An exposed β-strand edge poses a double chemical problem. Its backbone amides and carbonyls give up their water only at a cost, which a partner must repay with hydrogen bonds, while the side chains alongside present a mixture of oily and charged surfaces. The site considered here lies on CcmA, a cell shape determination protein from Spirochaetaceae, and consists of strands flanked by acidic loops. The sequence used may be just one domain of the protein.

Target sequence: MSDLRVRNIDEDEIDTVLGEDVEFQGDISFDNLVLIKGQVNGQLHSTSDVFISPTARVHAELDAQVISVKGSVQGDIRALRRLELFSTSSISGSIQTPDMIMQSGARFNGSCRMDVDSDMDIRSKGE

Starting design, a 63-residue minibinder: DPRRVRIENLSEDSHLIVFLSYERLKRRYGVKSEEEAIEYGRRYVEYLRSVGAKFEGYKVRIQ

Folding the sequences together gives this model.
């Protein structure tokens, strides 16, 4: 419980940034690290990791390997490897992840399933 | 037949829509017109595509 395995990633090195002043509506996919600072509505899928900044407001289905949350998410979250909830995060909805780290002060309202199942692979979702 | 549905428009509804605030772009980035704001949005989205974002197509809307 006291062993927090939260990675420190230099967010300044992330090339794919969904900017703070922009609202995205629809479906978007990535194969690399993505930093979300703005508003996203719809579906976001990544084969890599997703970082959600304190300014972000996400109303979406999210699928990724590691999802790191410092902002607001409403919807369904599927983190295939790990979900990291920082103290500033607020999540409402459903979580499916085999591993979760939650810092003191993080807020979560909803349901969580922590299956260790290969069906959490994003590619197997379309089988 | 009242149940005949044309499917062509359903794919258009799946496009990525990128909303930009003219007032925010003017204040933060110095755009001088809505046309310039739209061009800023197009360049930004094409940058996202160049670094790996994938979507079928997109529309830029000024709010």
């Amino acid at each position: 419980m006291s062993d927090l395995r939260v990675r420190n990633i230099d967010e300044d090195e992330i090339d794919t940034v969904l900017g703070e002043d922009v609202e995205f509506q629809g479906d978007i996919s990535f194969d690399n690290l993505v930093l979300i600072k703005g508003q996203v509505n719809g579906q976001l899928h990544s084969t890599s990791d997703v970082f959600i900044s304190p300014t972000a407001r996400v109303h979406a289905e999210l699928d990724a390997q590691v999802i790191s949350v410092k902002g607001s998410v409403q919807g369904d979250i599927r983190a295939l490897r790990r979900l990291e909830l920082f103290s500033t995060s607020s999540i409402s909805g459903s979580i499916q992840t085999p591993d979760m780290i939650m810092q003191s002060g993080a807020r979560f309202n909803g349901s969580c399933r922590m299956d260790v199942d290969s069906d959490m692979d994003i590619r197997s979702k379309g089988e | 037949d009242p149940r005949r549905v044309r499917i062509e428009n359903l794919s258009e509804d799946s496009h990525l829509i990128v909303f930009l605030s003219y007032e925010r772009l003017k204040r933060r980035y110095g755009v001088k017109s809505e046309e310039e704001a739209i061009e800023y949005g197009r360049r930004y989205v094409e940058y996202l595509r160049s670094v790996g974002a994938k979507f079928e197509g997109y529309k830029v809307r000024i709010q």

Every structure and binding effect described here is computed, and however reasonable it seems, none has been measured.

In the starting model, the binder's first strand runs along the target's V22 to G26, with backbone hydrogen bonds from binder I17 to target Q25 and from binder F19 to target E23. The binder's first helix faces target D21, its second helix covers target L18, V22 and F24, and the loop that follows lies along target I28 to D31. Each round edits the binder, starting from the best design so far.

Round 1 makes the edit H15E in the loop before the first strand, where the histidine only grazes the target's Q25 and G26. Predicted binding is improved, and E15 is carried forward. The glutamate is just as peripheral as the histidine, so the contacts do not explain the gain.

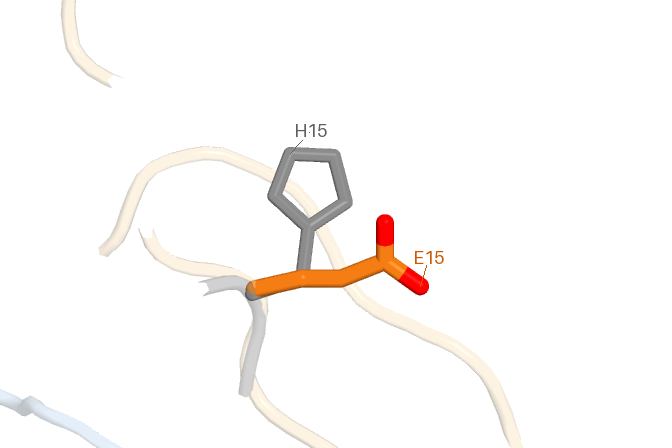
H15E is shown with no target residue near enough to draw; in the close-ups the old side chain is gray, the new one orange and the target's residues blue. Dashes in these pictures mark polar contacts in a single prediction; a bond that most other predictions lack is treated as absent in the text.

Round 2 combines V18I and K54R. Binder V18 rests on target F24, while binder K54 lies against target S29, shares a backbone hydrogen bond with it and forms a salt bridge with target D31. Predicted affinity decreases, and neither edit is kept. Both new residues reproduce the old contacts. Their extra bulk may fit less well, but the loss cannot be assigned to either one.

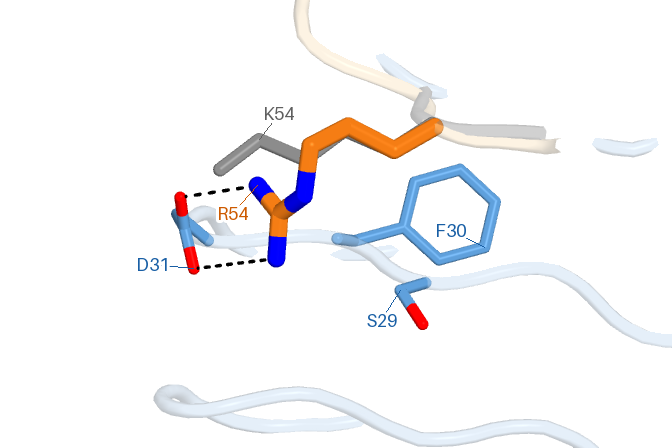
K54R is shown with the target's S29, F30 and D31.

Round 3 tries S21P at the end of the first strand, where the serine makes no consistent contact with the target. The edit is predicted to destabilize the complex and is dropped. Proline does reach target D21, but it lacks an amide hydrogen and restricts the backbone, which probably costs more than the contact returns.

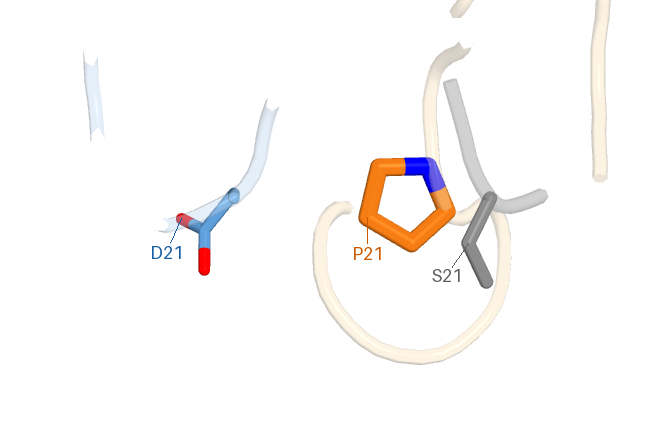
S21P is shown beside the target's D21.

Round 4 pairs R28E with L48D. In the first helix, R28 forms salt bridges with the target's E20 and D21; in the second, L48 nestles against the target's L18 and F24. Predicted binding is greatly reduced, and both edits are discarded. The binder can no longer be placed reliably. Either edit could be responsible, since one sets an acid against acids and the other pushes a charge into a hydrophobic patch.

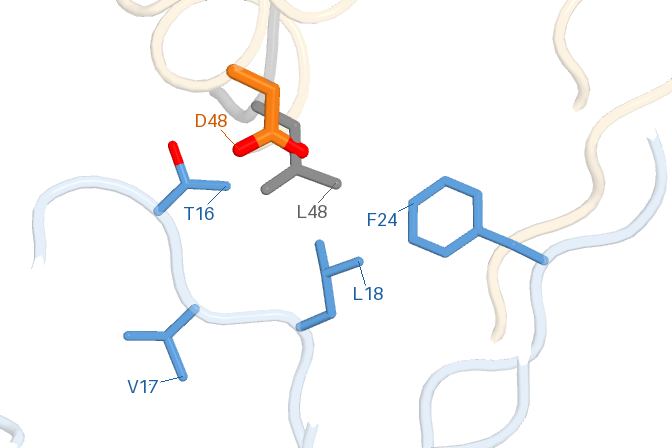
L48D is shown with the target's T16, V17, L18 and F24.

Round 5 introduces Y44F and Q63K. Binder Y44 covers target V22 and F24 and hydrogen bonds to the target backbone at V17 and G19, whereas the terminal Q63 only brushes target E23. Predicted affinity decreases sharply, so the pair is rejected. No dependable bound arrangement emerges. Phenylalanine lacks the hydroxyl that reaches the target backbone, making it the likelier cause, although Q63K is not excluded.

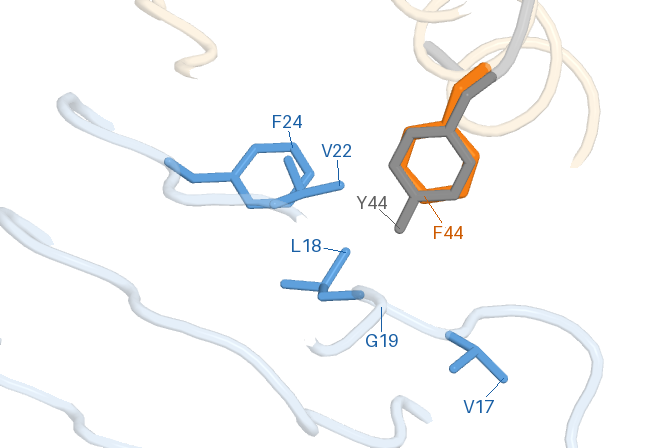
Y44F is shown with the target's V17, L18, G19, V22 and F24.

In round 6 the edit is V18K, replacing the binder valine that rests on target F24. It is predicted to destabilize the complex severely and is not retained. The model gives no trustworthy position for the binder. A long, charged side chain presumably cannot stay hydrated in a space suited to a small hydrocarbon.

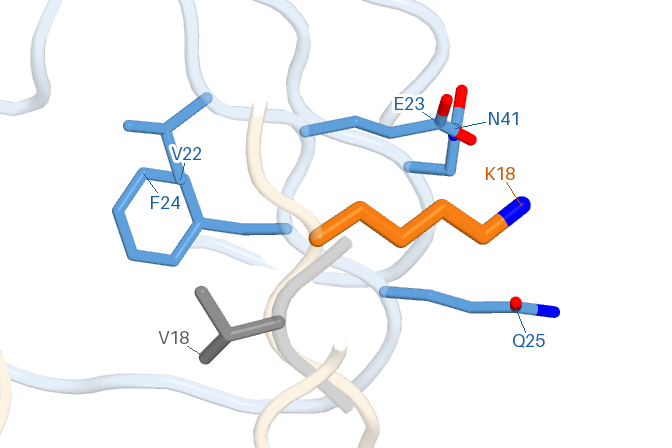
V18K, laid onto the earlier design's pose, is shown with the target's V22, E23, F24, Q25 and N41.

Round 7 combines L48D with K54G, changing the leucine that meets target L18 and F24 and the lysine that engages target S29 and D31. Predicted binding is greatly reduced, and both edits are set aside. The binder's placement becomes uncertain. Burying aspartate is a suspect shared with round 4, but glycine also removes a salt bridge and may loosen the loop.

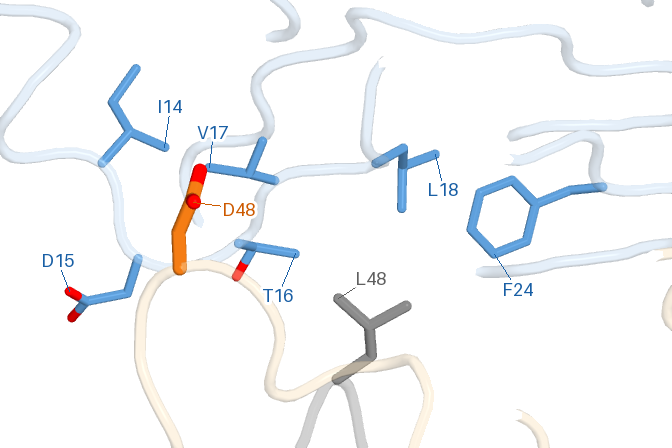
L48D, laid onto the earlier design's pose, is shown with the target's I14, D15, T16, V17, L18 and F24.

Round 8 makes the edit V51I at the end of the second helix. The valine touches the target's D15 and T16, and its backbone hydrogen bonds to target N32. Predicted affinity increases, and I51 joins E15 in the best design so far. Isoleucine keeps the same partners, and its extra carbon may fill the space more completely. The gain comes even though binder Y47 loses its hydrogen bond to the backbone of target D15.

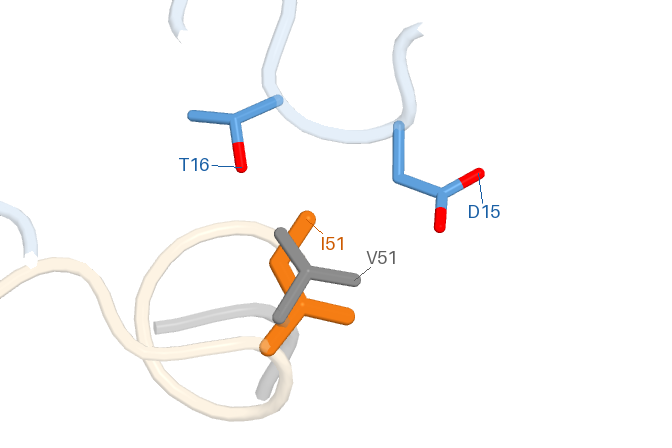
V51I is shown with the target's D15 and T16.

Round 9 brings together R28E and A53I. The arginine pairs with the target's E20 and D21, and the alanine tucks against the target's I28 and F30. Together the edits are predicted to destabilize the complex greatly, and neither is kept. With no reliable model of the bound state, charge repulsion at binder position 28 and crowding at 53 are both plausible causes.

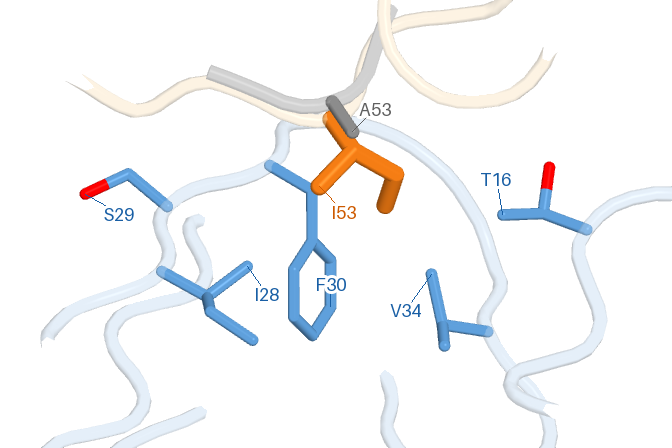
A53I is shown with the target's T16, I28, S29, F30 and V34.

Round 10 tests L20A with K54R. Binder L20 leans on target V22, and K54 engages target S29 and D31. Predicted binding is reduced, so both edits are dropped. Arginine again preserves the lysine's contacts, while alanine only skims target D21 and V22. Elsewhere, binder V18 reaches target V22 and binder Y29 hydrogen bonds to target D21. These gains may not repay the lost leucine surface, although K54R could also contribute to the decline.

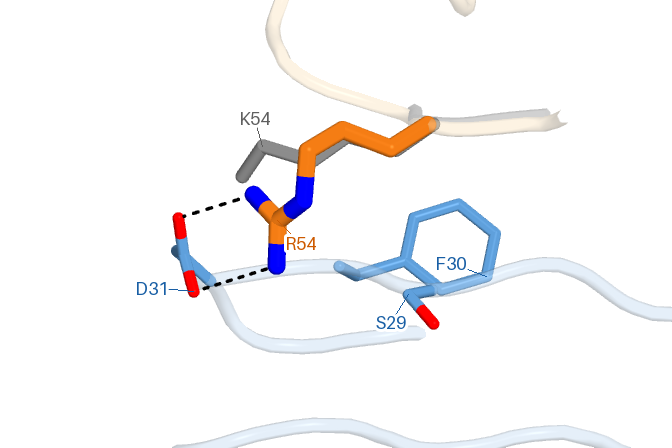
K54R is shown alongside the target's S29, F30 and D31.

Round 11 makes the edit I17V at a binder residue that shares a backbone hydrogen bond with target Q25. Predicted binding is essentially unchanged, and isoleucine stays. Valine makes the same bond, as might be expected when one β-branched, strand-favoring residue replaces another at a backbone contact.

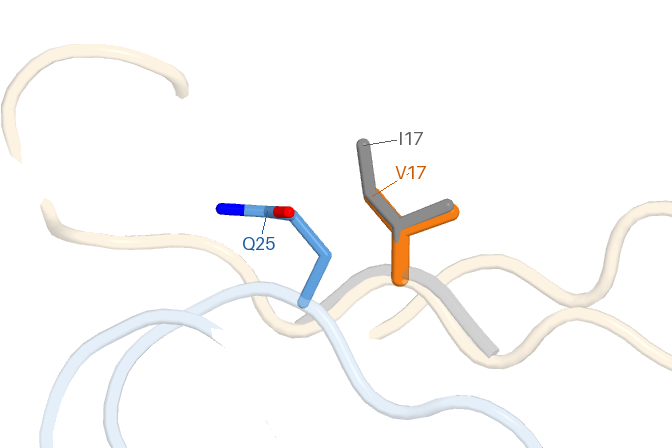
I17V is shown beside the target's Q25.

Round 12 combines I17V with R24S. Binder I17 pairs with the backbone of target Q25, and R24, in the first helix, lies against target D21 and forms a salt bridge with it. The pair is predicted to stabilize the complex, and both edits are carried forward. V17 keeps the backbone bond, while S24 touches D21 and hydrogen bonds to it. Because I17V alone is neutral, the gain probably comes from R24S. A short hydroxyl side chain may satisfy the aspartate without the cost of immobilizing a long, flexible arginine.

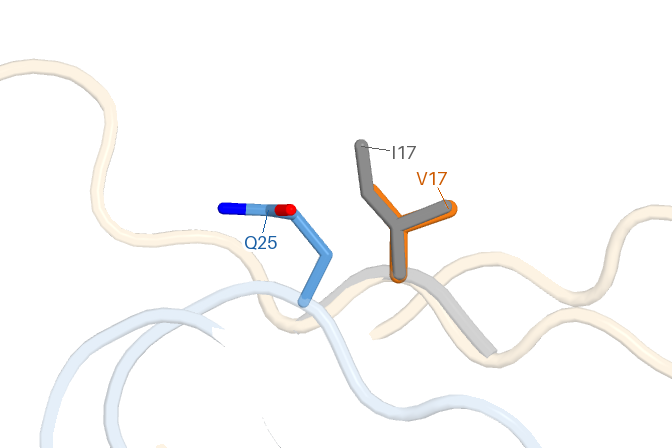
I17V is shown with the target's Q25.

Round 13 introduces L16A and Y47L. Binder L16 spans the target's F24, G26 and I28, while Y47 now only grazes target D15. Predicted affinity decreases steeply, and the edits are discarded. A16 reaches only F24, and L47 has no lasting target contact. Binder Y44 and L48 both come off target F24, and Y44 loses its bond to target G19, although binder R4 gains a salt bridge with target E23. A cavity left by L16 may unsettle the whole patch, but Y47L could share the blame.

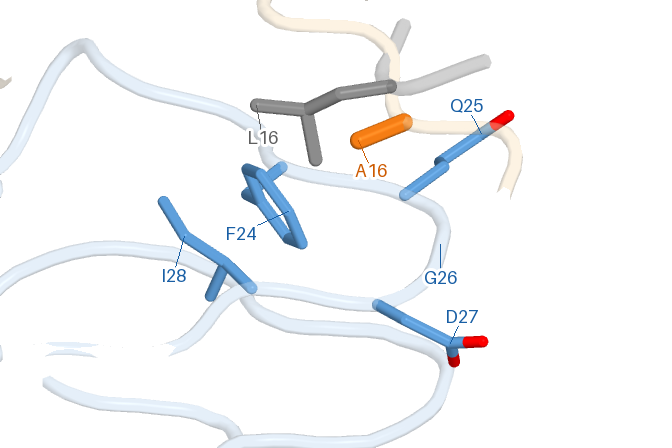
L16A is shown with the target's F24, Q25, G26, D27 and I28.

Round 14 tries A53I alone, replacing the alanine that sits against the target's I28 and F30. Predicted binding is greatly reduced, and alanine stays. Isoleucine touches target T16 and F30 but not I28, while binder F55 also loses target I28 and binder I51 loses target D15. The branched side chain seems to wedge the surfaces apart, which could by itself account for round 9.

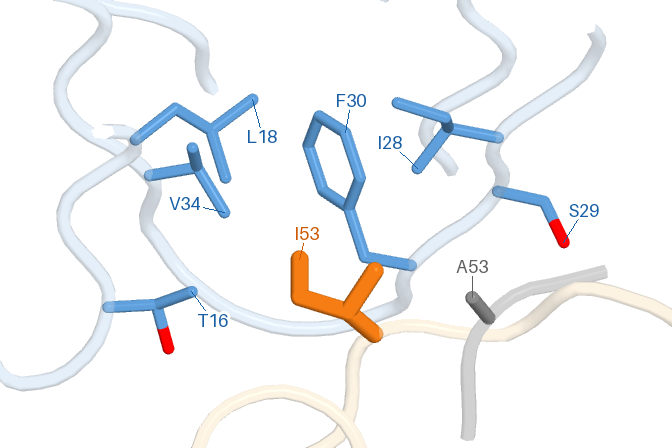
A53I is shown with the target's T16, L18, I28, S29, F30 and V34.

Round 15 makes the edit K54L. In the best design so far, this lysine lies against target S29 and shares a backbone hydrogen bond with it. Predicted affinity decreases substantially, and the edit is rejected. Leucine holds no stable contact, and binder L16, Y44 and A53 lose target G26, F24 and I28, respectively. The side chain apparently helps position the loop, so even a backbone bond can depend on it.

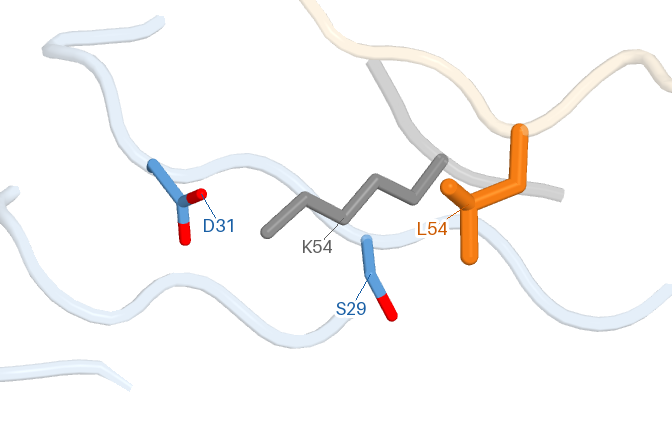
K54L is shown with the target's S29 and D31.

Round 16 tests R3K near the binder's amino terminus, where the arginine has no regular partner on the target. Predicted binding is about the same, and the edit is not adopted. Lysine also stays clear of the target and preserves the charge, so little effect is expected.

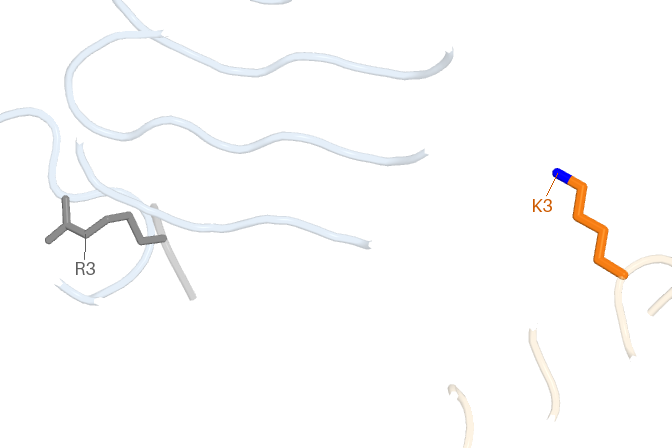
R3K is shown with the old binder laid onto the new pose and no target residue near enough to draw.

Round 17 pairs V17Y with Y44M. Binder V17 bonds to the backbone of target Q25, while Y44 covers target V22 and F24 and bonds to the target backbone at V17 and G19. The edits are predicted to destabilize the complex severely, and neither is retained. No reliable binding geometry is found. Methionine, like the phenylalanine of round 5, lacks the tyrosine hydroxyl, which suggests a common cause, though the bulky Y17 may also interfere.

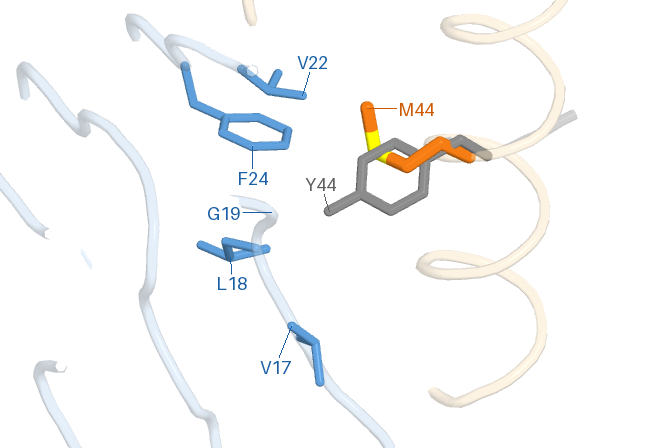
Y44M is shown with the target's V17, L18, G19, V22 and F24.

Round 18 makes the edit R4E, at a binder loop residue with no persistent target contact. Predicted binding is effectively unchanged, and arginine stays. Glutamate makes no steady contact either, so the reversed charge probably lies too far from the interface to matter.

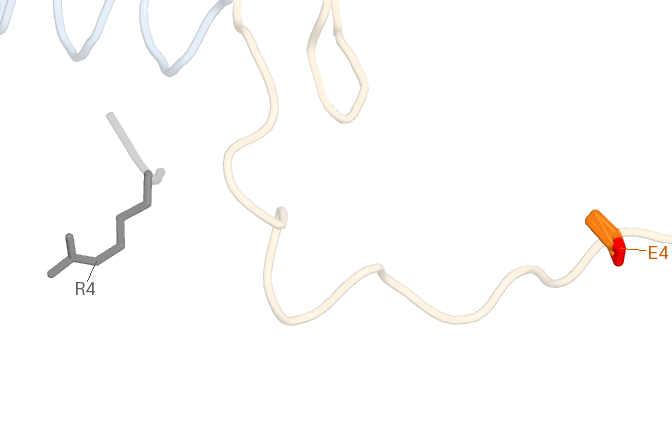
R4E is shown with the old binder laid onto the new pose and no target residue close enough to draw.

The best design overall is that of round 12, carrying H15E, I17V, R24S and V51I. Its predicted binding is much improved over the start, and its interface is modelled with confidence.

Final design: DPRRVRIENLSEDSELVVFLSYESLKRRYGVKSEEEAIEYGRRYVEYLRSIGAKFEGYKVRIQ

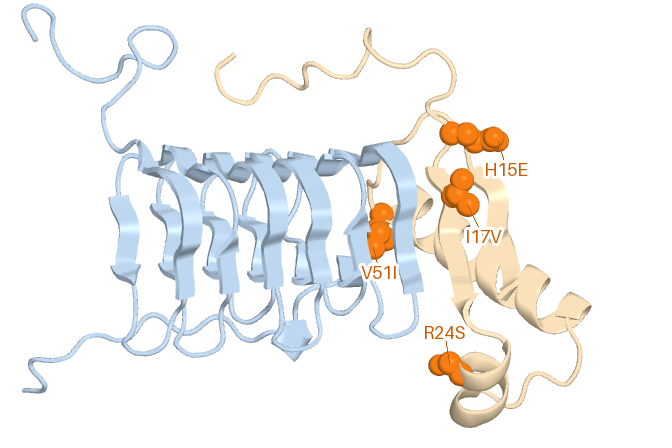
The whole final complex is shown with the target pale blue, the binder pale orange and the side chains that differ from the start as orange spheres.

For this target, the predictions favor a binder strand whose positions 17 and 19 pair with the backbone of target Q25 and E23, with either valine or isoleucine at 17. Beside it they favor closely fitted hydrophobic side chains: binder L16, V18, L20, L48 and F55 over the target's V22, F24 and I28. Tyrosine appears suited to binder position 44 because it offers both a ring for that patch and a hydroxyl for the target backbone. The support for positions 16, 20, 44 and 48 comes only from paired edits, and F55 is untested.

Around this core, the predictions favor isoleucine at binder position 51 against target D15 and T16, a small alanine at 53 against target I28 and F30, and lysine at 54 along target S29. The target's acidic E20 and D21 appear well served by binder R28 and S24, and glutamate is preferred to histidine at binder position 15, for reasons the contacts do not reveal. The predictions disfavor charge in the hydrophobic patch, bulk at 53, leucine at 54 and proline at 21. Less certainly, they argue against shrinking the leucines, removing the hydroxyl at 44 or facing the target's acidic loop with another acid.